Designing a nanobody against an ASCH domain

A tyrosine flanked by glutamates marks an acidic loop on the target, an ASCH domain-containing protein from Eubacterium. The starting nanobody lays its CDR3 along this loop and against a neighbouring hydrophobic helix, with further contacts from CDR1 and CDR2.

Target sequence: MKAISIHQPWANYVVLGLKQYETRSWHTKIRGRVAIHAAKIKNLEYEEGMALGAIIGTVEITDCFPVELLRNSLSKDEIKRGDFSDGRYAWELKHPVYFEKPILLRGYQGFWNLDDNLLKQIEKQSGAC

Starting nanobody: QVQLVESVGGLVQPGDSLRLSCAASGPIFRRLTIAWFRQVPGKEREFVSHITSGGRTNYADSVEGRFTISRDSAKRTVYLQMNTLAPEDTAAYYCAAALLVRTSSGFEYFILSWGQGTLVTVSS

Predicted complex (target, then binder):
């Protein structure tokens, strides 16, 4: 299982099922379940209950589209919760899992690998393999 | 998914009290800010009060000293005690589950869910 970083509060939207597309400037062929790492935006002050610097859940990447194919069919809330500018790619997200206990770790750019201890902790909270 | 259910509002006289409740379901209730907003027909929805996951409260100037927000984590419920009600408090009251970020200009509310709204009428 790979992980990817998303800035809060959008990481919470993903794992709670309120954001169905993650947009990036790059296409991905990655499919299947990925861990969502919550990152802070520098110089913002977040409420004490918001998890930061942590894996907060998992979601399934099911497809990847150019945003131009999607944006006219998306809800206003989806558009507000992402960057759907031309030339970007929307990664379709399904079956979100929210973790009761965040798993603290430093994040990285793009997709990265999780060690066996982290994978065991993720499985314990999600039943994901 | 966070689902919110407000209590039934009511028709009251000026000076009366009324208590609203907002029951939340979902796995993340304990980590959310719950806020109350109100809306008079033909006007924009306005902030009333919020309570953070840590129990810190904030009030609009128009209700401070009269309204009290509180949280019962065991019941997954937030209450708005409204005292000394006046005709200008007549509105539809909405609870909201939100993620809260503090900026230099105040608070930003990232709404996850709204309640259905409940009508409070204070007779003139």
């Amino acid at each position: 299982m790979k992980a990817i970083s998303i800035h809060q509060p959008w990481a919470n939207y993903v794992v709670l099922g309120l954001k169905q597309y993650e947009t990036r400037s790059w296409h991905t062929k990655i499919r299947g379940r990925v861990a969502i790492h919550a990152a802070k935006i520098k110089n913002l002050e977040y409420e004490e209950g918001m998890a930061l610097g942590a894996i907060i859940g998992t979601v399934e990447i099911t497809d990847c589209f150019p945003v131009e194919l999607l944006r006219n069919s998306l809800s206003k809330d989806e558009i507000k919760r992402g960057d759907f500018s031309d030339g970007r790619y929307a990664w379709e997200l399904k079956h979100p899992v929210y973790f009761e206990k965040p798993i603290l770790l430093r994040g990285y750019q793009g997709f990265w690998n999780l060690d066996d201890n982290l994978l065991k902790q993720i499985e314990k909270q999600s039943g994901a393999c | 998914q966070v689902q919110l259910v407000e209590s039934v509002g009511g028709l009251v006289q000026p000076g009366d009290s009324l208590r609203l409740s907002c029951a939340a379901s979902g796995p993340i209730f304990r980590r959310l800010t719950i806020a109350w907003f109100r809306q008079v027909p033909g006007k924009e929805r306005e902030f009333v009060s919020h309570i953070t996951s840590g129990g810190r409260t904030n009030y609009a100037d128009s209700v401070e000293g009269r309204f009290t927000i509180s949280r019962d984590s065991a019941k997954r419920t937030v209450y708005l005690q409204m005292n000394t009600l006046a005709p200008e408090d007549t509105a539809a009251y909405y609870c909201a589950a939100a993620l809260l970020v503090r900026t230099s200009s105040g608070f930003e509310y990232f709404i996850l869910s709204w309640g259905q709204g409940t009508l409070v009428t204070v007779s003139s």

All structures and binding effects here are computed, not measured. Residues are numbered sequentially along each chain, not by an antibody scheme. Each round edits the incumbent, the best binder so far.

Round 1. If Val101Ile is introduced into CDR3, binding is predicted to weaken. Valine rests against target Leu44 and Tyr46, whereas the isoleucine variant cannot be placed reliably. One extra carbon is the only difference, which suggests limited room beside the loop. Valine stays.

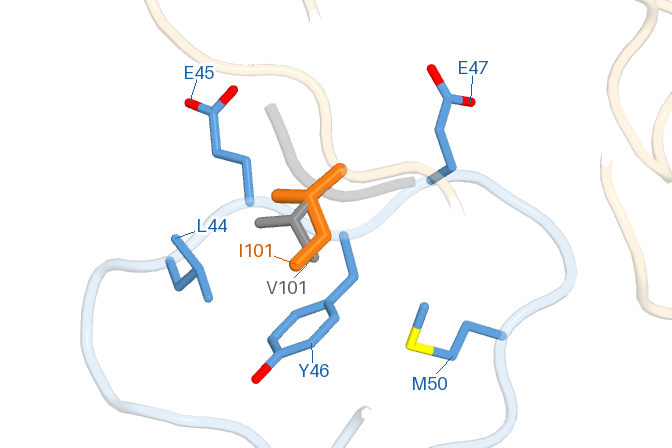
Val101Ile, with the old side chain gray, the new one orange, and target residues including Leu44 and Tyr46 blue. Only one of the repeated predictions is pictured each time, with dashes for its possible hydrogen bonds; the description keeps to bonds found in a majority of the models.

Round 2. Given Leu99Phe, Val101Ala and Leu112Ile in CDR3, predicted binding rises. Binder Phe99 keeps leucine's contacts with target Pro9, Asn12 and Met50 and adds Tyr13 and Leu16. Binder Ala101 still meets target Leu44 and Tyr46, while Ile112 retains target Tyr13 and Leu18 and gains a backbone hydrogen bond to Arg81. The ring plausibly covers the helix better, though no edit can be credited alone. All three are carried forward.

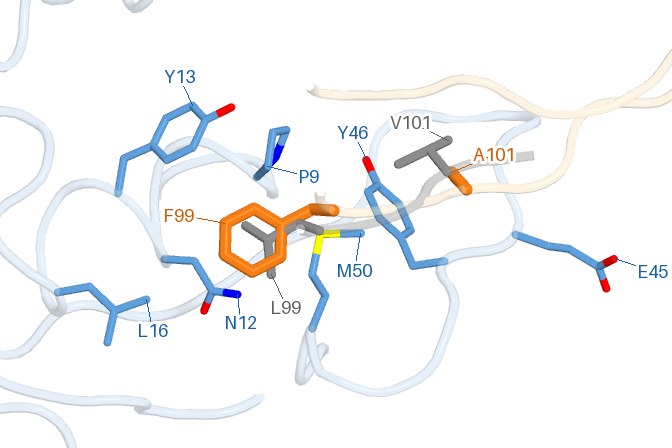
Leu99Phe and Val101Ala beside target Pro9, Tyr13, Leu16 and Tyr46.

Round 3. For the CDR3 variant Leu100Gln, Ala101Pro and Thr103Ile, the computed verdict is strongly detrimental. In the incumbent, Leu100 pairs backbone to backbone with target Glu47, Ala101 meets target Leu44 and Tyr46, and Thr103 grazes that same leucine. No dependable complex emerges for the variant. Proline may distort the paired backbone, but the other edits could also contribute. None is kept.

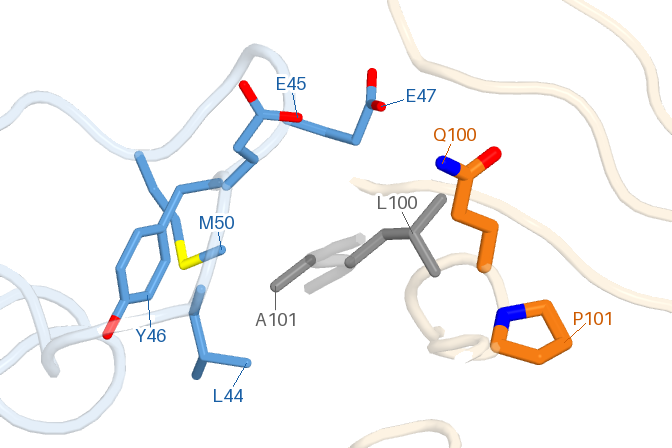
Ala101Pro and Leu100Gln, laid onto the earlier pose, near target Tyr46 and Glu47.

Round 4. Leu100Tyr versus the incumbent: much weaker in prediction. Leucine lies against target Glu47 while their backbones share a hydrogen bond, and tyrosine leaves the binder's placement uncertain. The bulky ring probably fits poorly where the chains run so close. Leucine remains.

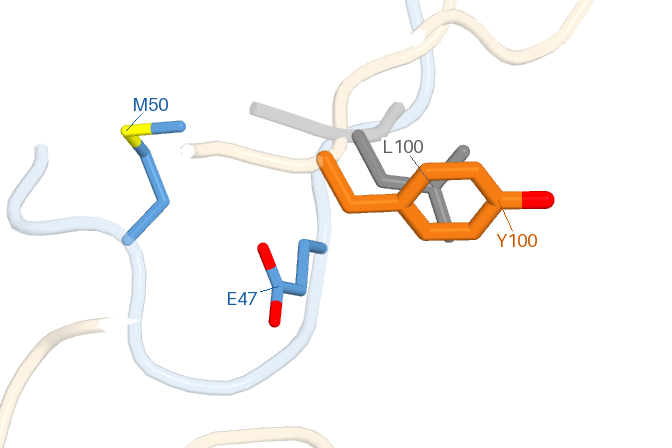
Leu100Tyr beside target Glu47 and Met50.

Round 5. If Arg56Met in CDR2 and Leu100Ile in CDR3 are introduced, binding is expected to weaken. Arginine only brushes target Glu47, and both new side chains settle against target Tyr46. The backbone bond from binder position 100 moves from target Glu47 to Glu48, and binder Arg102 loses its salt bridge to Glu47. This slip in register may be the cost. The incumbent stands.

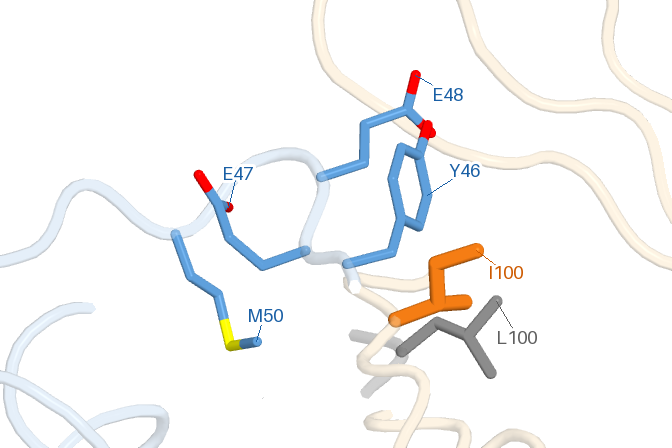
Leu100Ile beside target Tyr46, Glu47 and Glu48.

Round 6. With Arg31Asp in CDR1 and Arg56Lys in CDR2, modelled binding stays about level. Aspartate gives up arginine's packing and hydrogen bond with target Tyr98, and lysine finds no lasting partner. Binder Leu100 also lets go of target Glu47, but binder Thr33 and Ser53 gain hydrogen bonds to target Glu48, perhaps compensating. Neither edit is adopted.

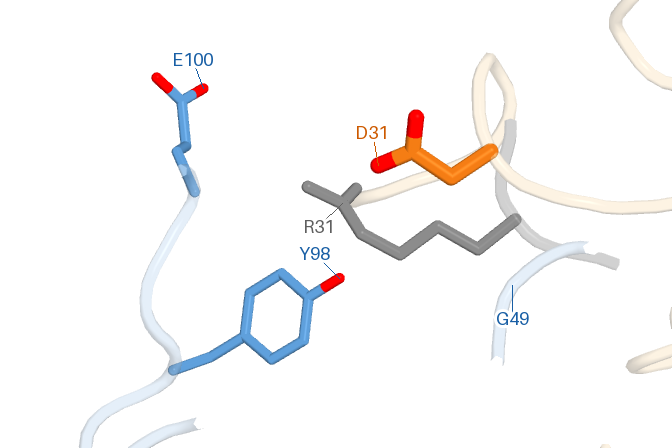
Arg31Asp near target Gly49, Tyr98 and Glu100.

Round 7. Pairing Thr52Leu in CDR2 with Phe99Tyr in CDR3 is predicted to be highly detrimental. Binder Thr52 skims target Glu48, and binder Phe99 nestles between the target helix and Met50. The variant has no convincing pose. Burying a hydroxyl in that largely nonpolar patch could be costly, as could crowding the acidic loop with leucine. Both edits are dropped.

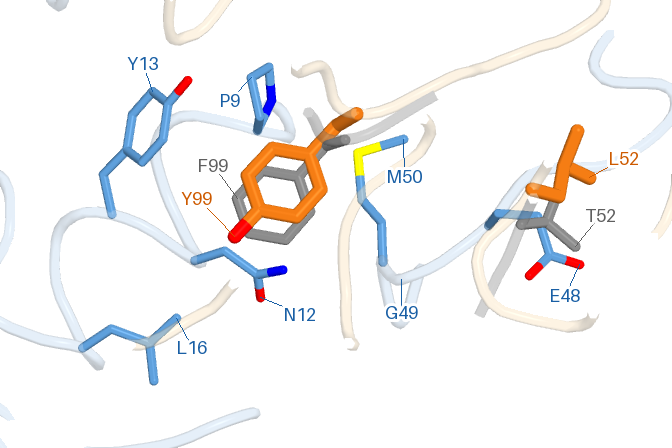
Phe99Tyr and Thr52Leu with target Pro9, Tyr13, Glu48 and Met50.

Round 8. Gly54Ala in CDR2, against the incumbent, is computed to be roughly equivalent. Alanine preserves glycine's backbone hydrogen bond to target Glu48 and adds packing against it. The methyl group seems tolerated but brings no clear benefit, so glycine stays.

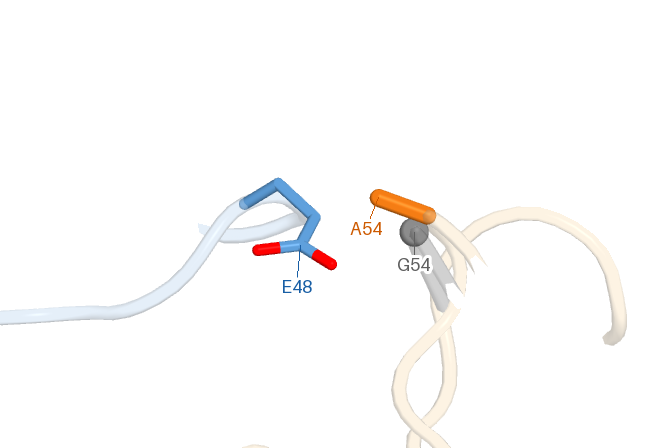
Gly54Ala beside target Glu48.

Round 9. If Glu108Leu is introduced into CDR3, predicted binding improves. Glutamate has no stable contact, and leucine only grazes target Leu44, which binder Ala101 ceases to touch. These contacts hardly explain the gain. Removing a negative charge near the acidic loop may ease repulsion. The edit joins the incumbent.

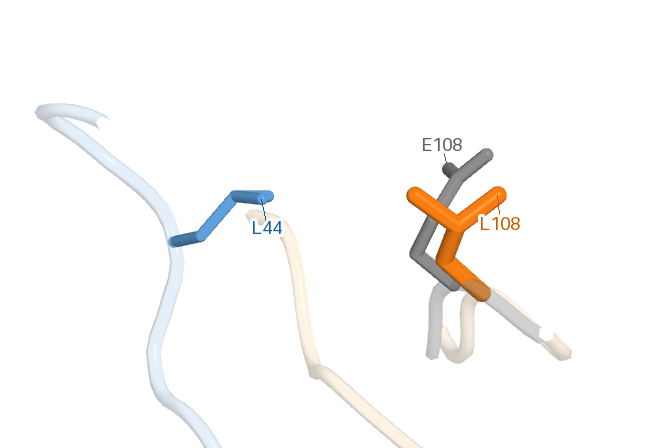
Glu108Leu beside target Leu44.

Round 10. Given Leu100Glu, Arg102Ile and Phe110Ser in CDR3, expected binding drops sharply. The incumbent's Leu100 lies on target Glu47, its Arg102 forms salt bridges with target Glu45 and Glu47, and its Phe110 covers target Pro9. The variant cannot be positioned with confidence. Adding an acid and removing a base beside these glutamates probably causes repulsion, while serine offers little nonpolar surface. The edits are discarded.

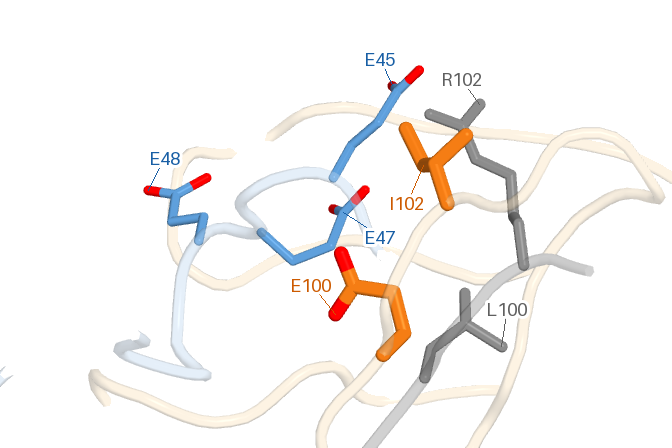
Arg102Ile and Leu100Glu facing target Glu45, Glu47 and Glu48.

Round 11. For Arg31Lys in CDR1, the computed verdict is inconsequential. Lysine keeps the packing against target Gly49 and Tyr98 and the hydrogen bond to Tyr98, but loses arginine's salt bridge and hydrogen bond to target Glu100. Those links apparently contribute little. The incumbent is unchanged.

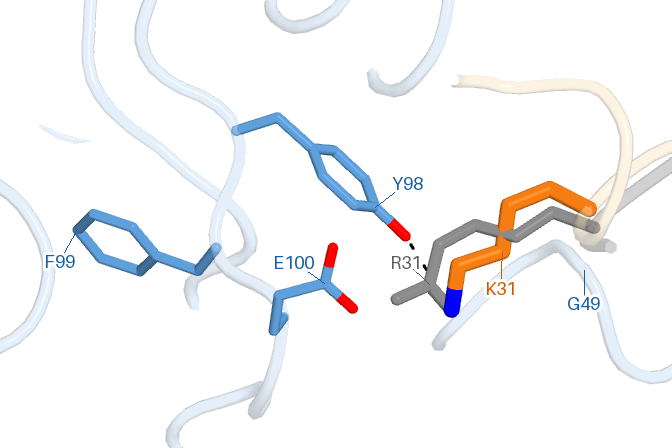
Arg31Lys near target Gly49, Tyr98 and Glu100.

Round 12. Arg31Leu in CDR1 with Gly54His in CDR2, versus the incumbent: much stronger predicted binding. Leucine sheds arginine's polar bonds, keeps target Gly49 and Tyr98, and reaches Leu16. Histidine trades glycine's backbone bond to target Glu48 for packing against it, and binder framework Gln1 gains a hydrogen bond to target Arg81. A more continuous hydrophobic patch is a plausible cause, though either edit may contribute. Both are carried forward.

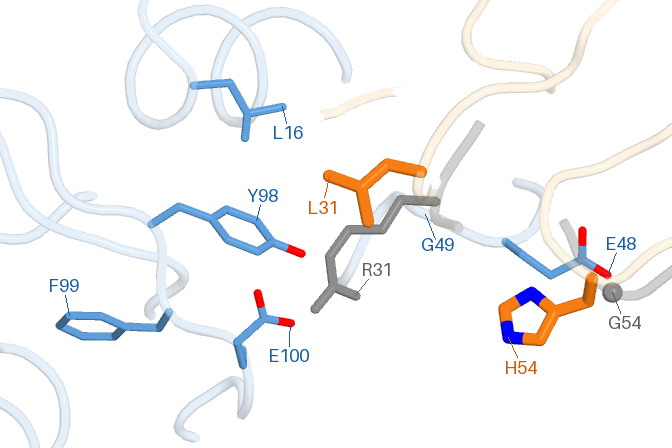
Arg31Leu and Gly54His with target Leu16, Glu48, Gly49 and Tyr98.

Round 13. If Ile28Pro and Arg30Tyr in CDR1 accompany Phe110Ile in CDR3, binding is predicted to weaken greatly. Proline keeps target Leu16 but loses Leu18, and tyrosine exchanges a salt bridge with target Glu100 for a glancing touch on Tyr98. Binder Ile110 adds target Met50 to Pro9, yet binder Phe99 slips off that proline and binder Ile112 off target Tyr13. The packing seems disturbed in several places. The incumbent holds.

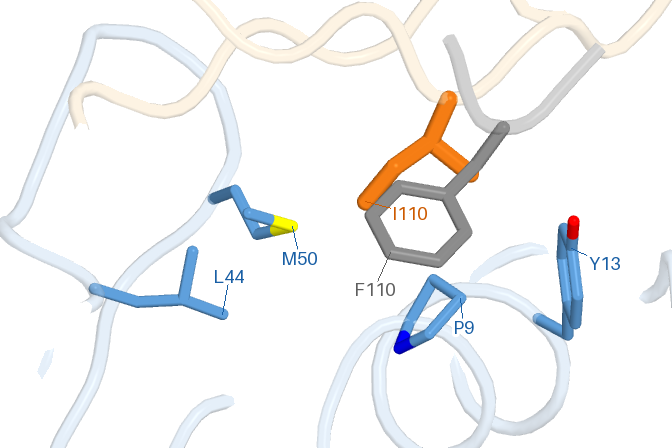
Phe110Ile among target Pro9, Tyr13, Leu44 and Met50.

Round 14. With Phe99Met and Phe110Tyr in CDR3, modelled binding falls steeply. Each new residue keeps its predecessor's partners, with methionine adding target Gly49 and tyrosine target Met50. However, the binder shifts, and its Leu31 leaves target Leu16 and Tyr98. The phenylalanines may help set an orientation that suits CDR1, and both are retained.

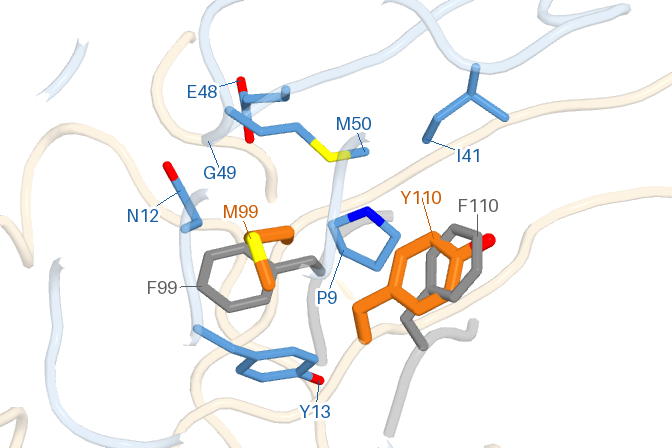
Phe99Met and Phe110Tyr with target Pro9, Tyr13, Gly49 and Met50.

Round 15. The Ala101Tyr variant in CDR3 is computed to be strongly detrimental. Alanine sits against target Tyr46, whereas the new ring reaches target Ile41, Leu44, Glu47 and Met50 instead. CDR2 rearranges its hydrogen bonds, and its Arg56 loses a salt bridge to target Glu47. Making room for the ring probably costs more than its wider contact repays. Alanine stays.

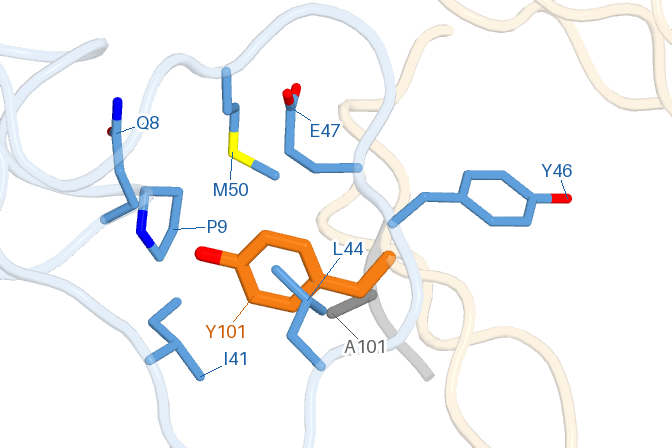
Ala101Tyr among target Ile41, Leu44, Tyr46, Glu47 and Met50.

Round 16. Against the incumbent, Arg30His and Leu31Lys in CDR1 with Ala101Val in CDR3 give far weaker predicted binding. Histidine replaces the salt bridge to target Glu100 with a hydrogen bond. Lysine forms its own bridge there but abandons target Leu16 and Gly49, and valine meets target Leu44 instead of Tyr46. The binder moves, and its Arg56 loses its bridges to the acidic loop. The new polar bonds apparently cannot offset these losses, and no edit is kept.

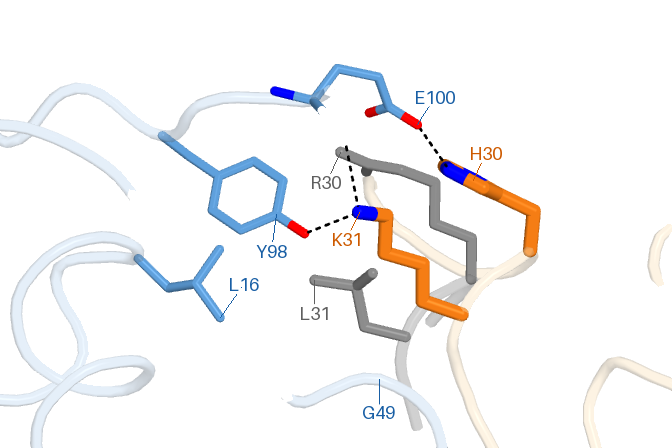
Leu31Lys and Arg30His near target Leu16, Tyr98 and Glu100.

Round 17. If Arg30Phe enters CDR1 and Thr52Glu enters CDR2, binding is expected to weaken severely. Arginine pairs with target Glu100 and threonine hydrogen-bonds to target Glu48, while the variant yields no trustworthy complex. Losing a charge pair and setting one carboxylate beside another are both plausible causes. The incumbent remains.

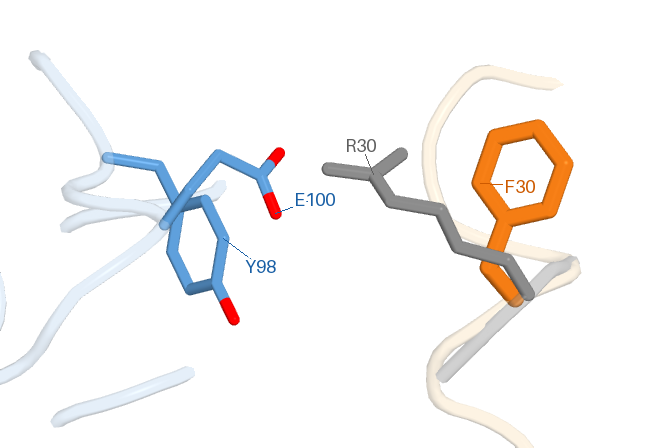
Arg30Phe, laid onto the earlier pose, near target Tyr98 and Glu100.

Round 18. Given Leu31Ser in CDR1, predicted binding drops. Leucine spans target Leu16, Gly49 and Tyr98, whereas serine only skims target Glu48 and Gly49. Neighbouring binder Arg30 also loses its salt bridge to target Glu100. This single edit suggests that leucine's nonpolar bulk matters here, and leucine is kept.

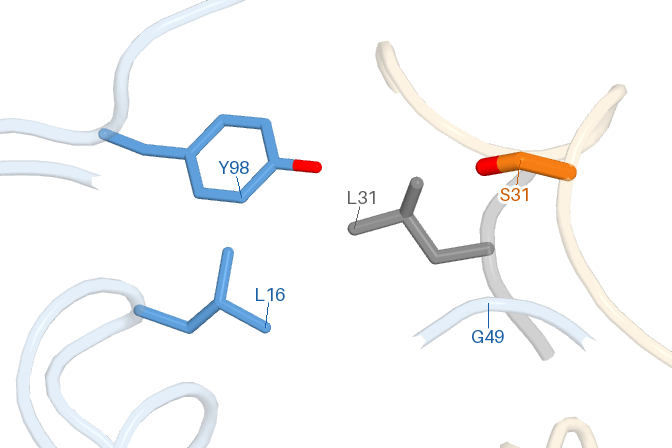
Leu31Ser beside target Leu16, Gly49 and Tyr98.

The best design is the incumbent from round 12, which carries Arg31Leu, Gly54His, Leu99Phe, Val101Ala, Glu108Leu and Leu112Ile. Its interface is modelled with confidence, and its predicted binding is far better than the starting nanobody's.

Final sequence: QVQLVESVGGLVQPGDSLRLSCAASGPIFRLLTIAWFRQVPGKEREFVSHITSHGRTNYADSVEGRFTISRDSAKRTVYLQMNTLAPEDTAAYYCAAAFLARTSSGFLYFIISWGQGTLVTVSS

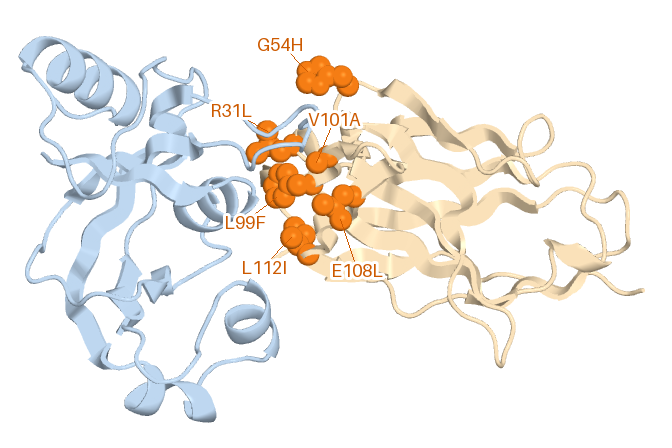
The final complex, with the target pale blue, the binder pale orange and side chains that differ from the start as orange spheres.

Against this target, the predictions favor hydrophobic cover on and around the helix. Binder Phe99 lies against target Pro9, Asn12, Tyr13 and Met50, supported by binder Phe110 and Ile112. In CDR1, Ile28 and Leu31 extend that surface toward target Leu16, Leu18 and Tyr98. Along the acidic loop, they favor leucine at binder position 100, with its backbone paired to target Glu47, a small side chain at binder position 101, and leucine over glutamate at 108. Binder Thr52 and His54 meet target Glu48, while binder Arg30, Arg56 and Arg102 complement the target's glutamates.

The predictions disfavor tyrosine at binder position 100, bulk at 101 and serine in place of Leu31. They also argue against adding acids beside the loop or replacing binder Phe99 and Phe110, although that evidence comes only from combined edits.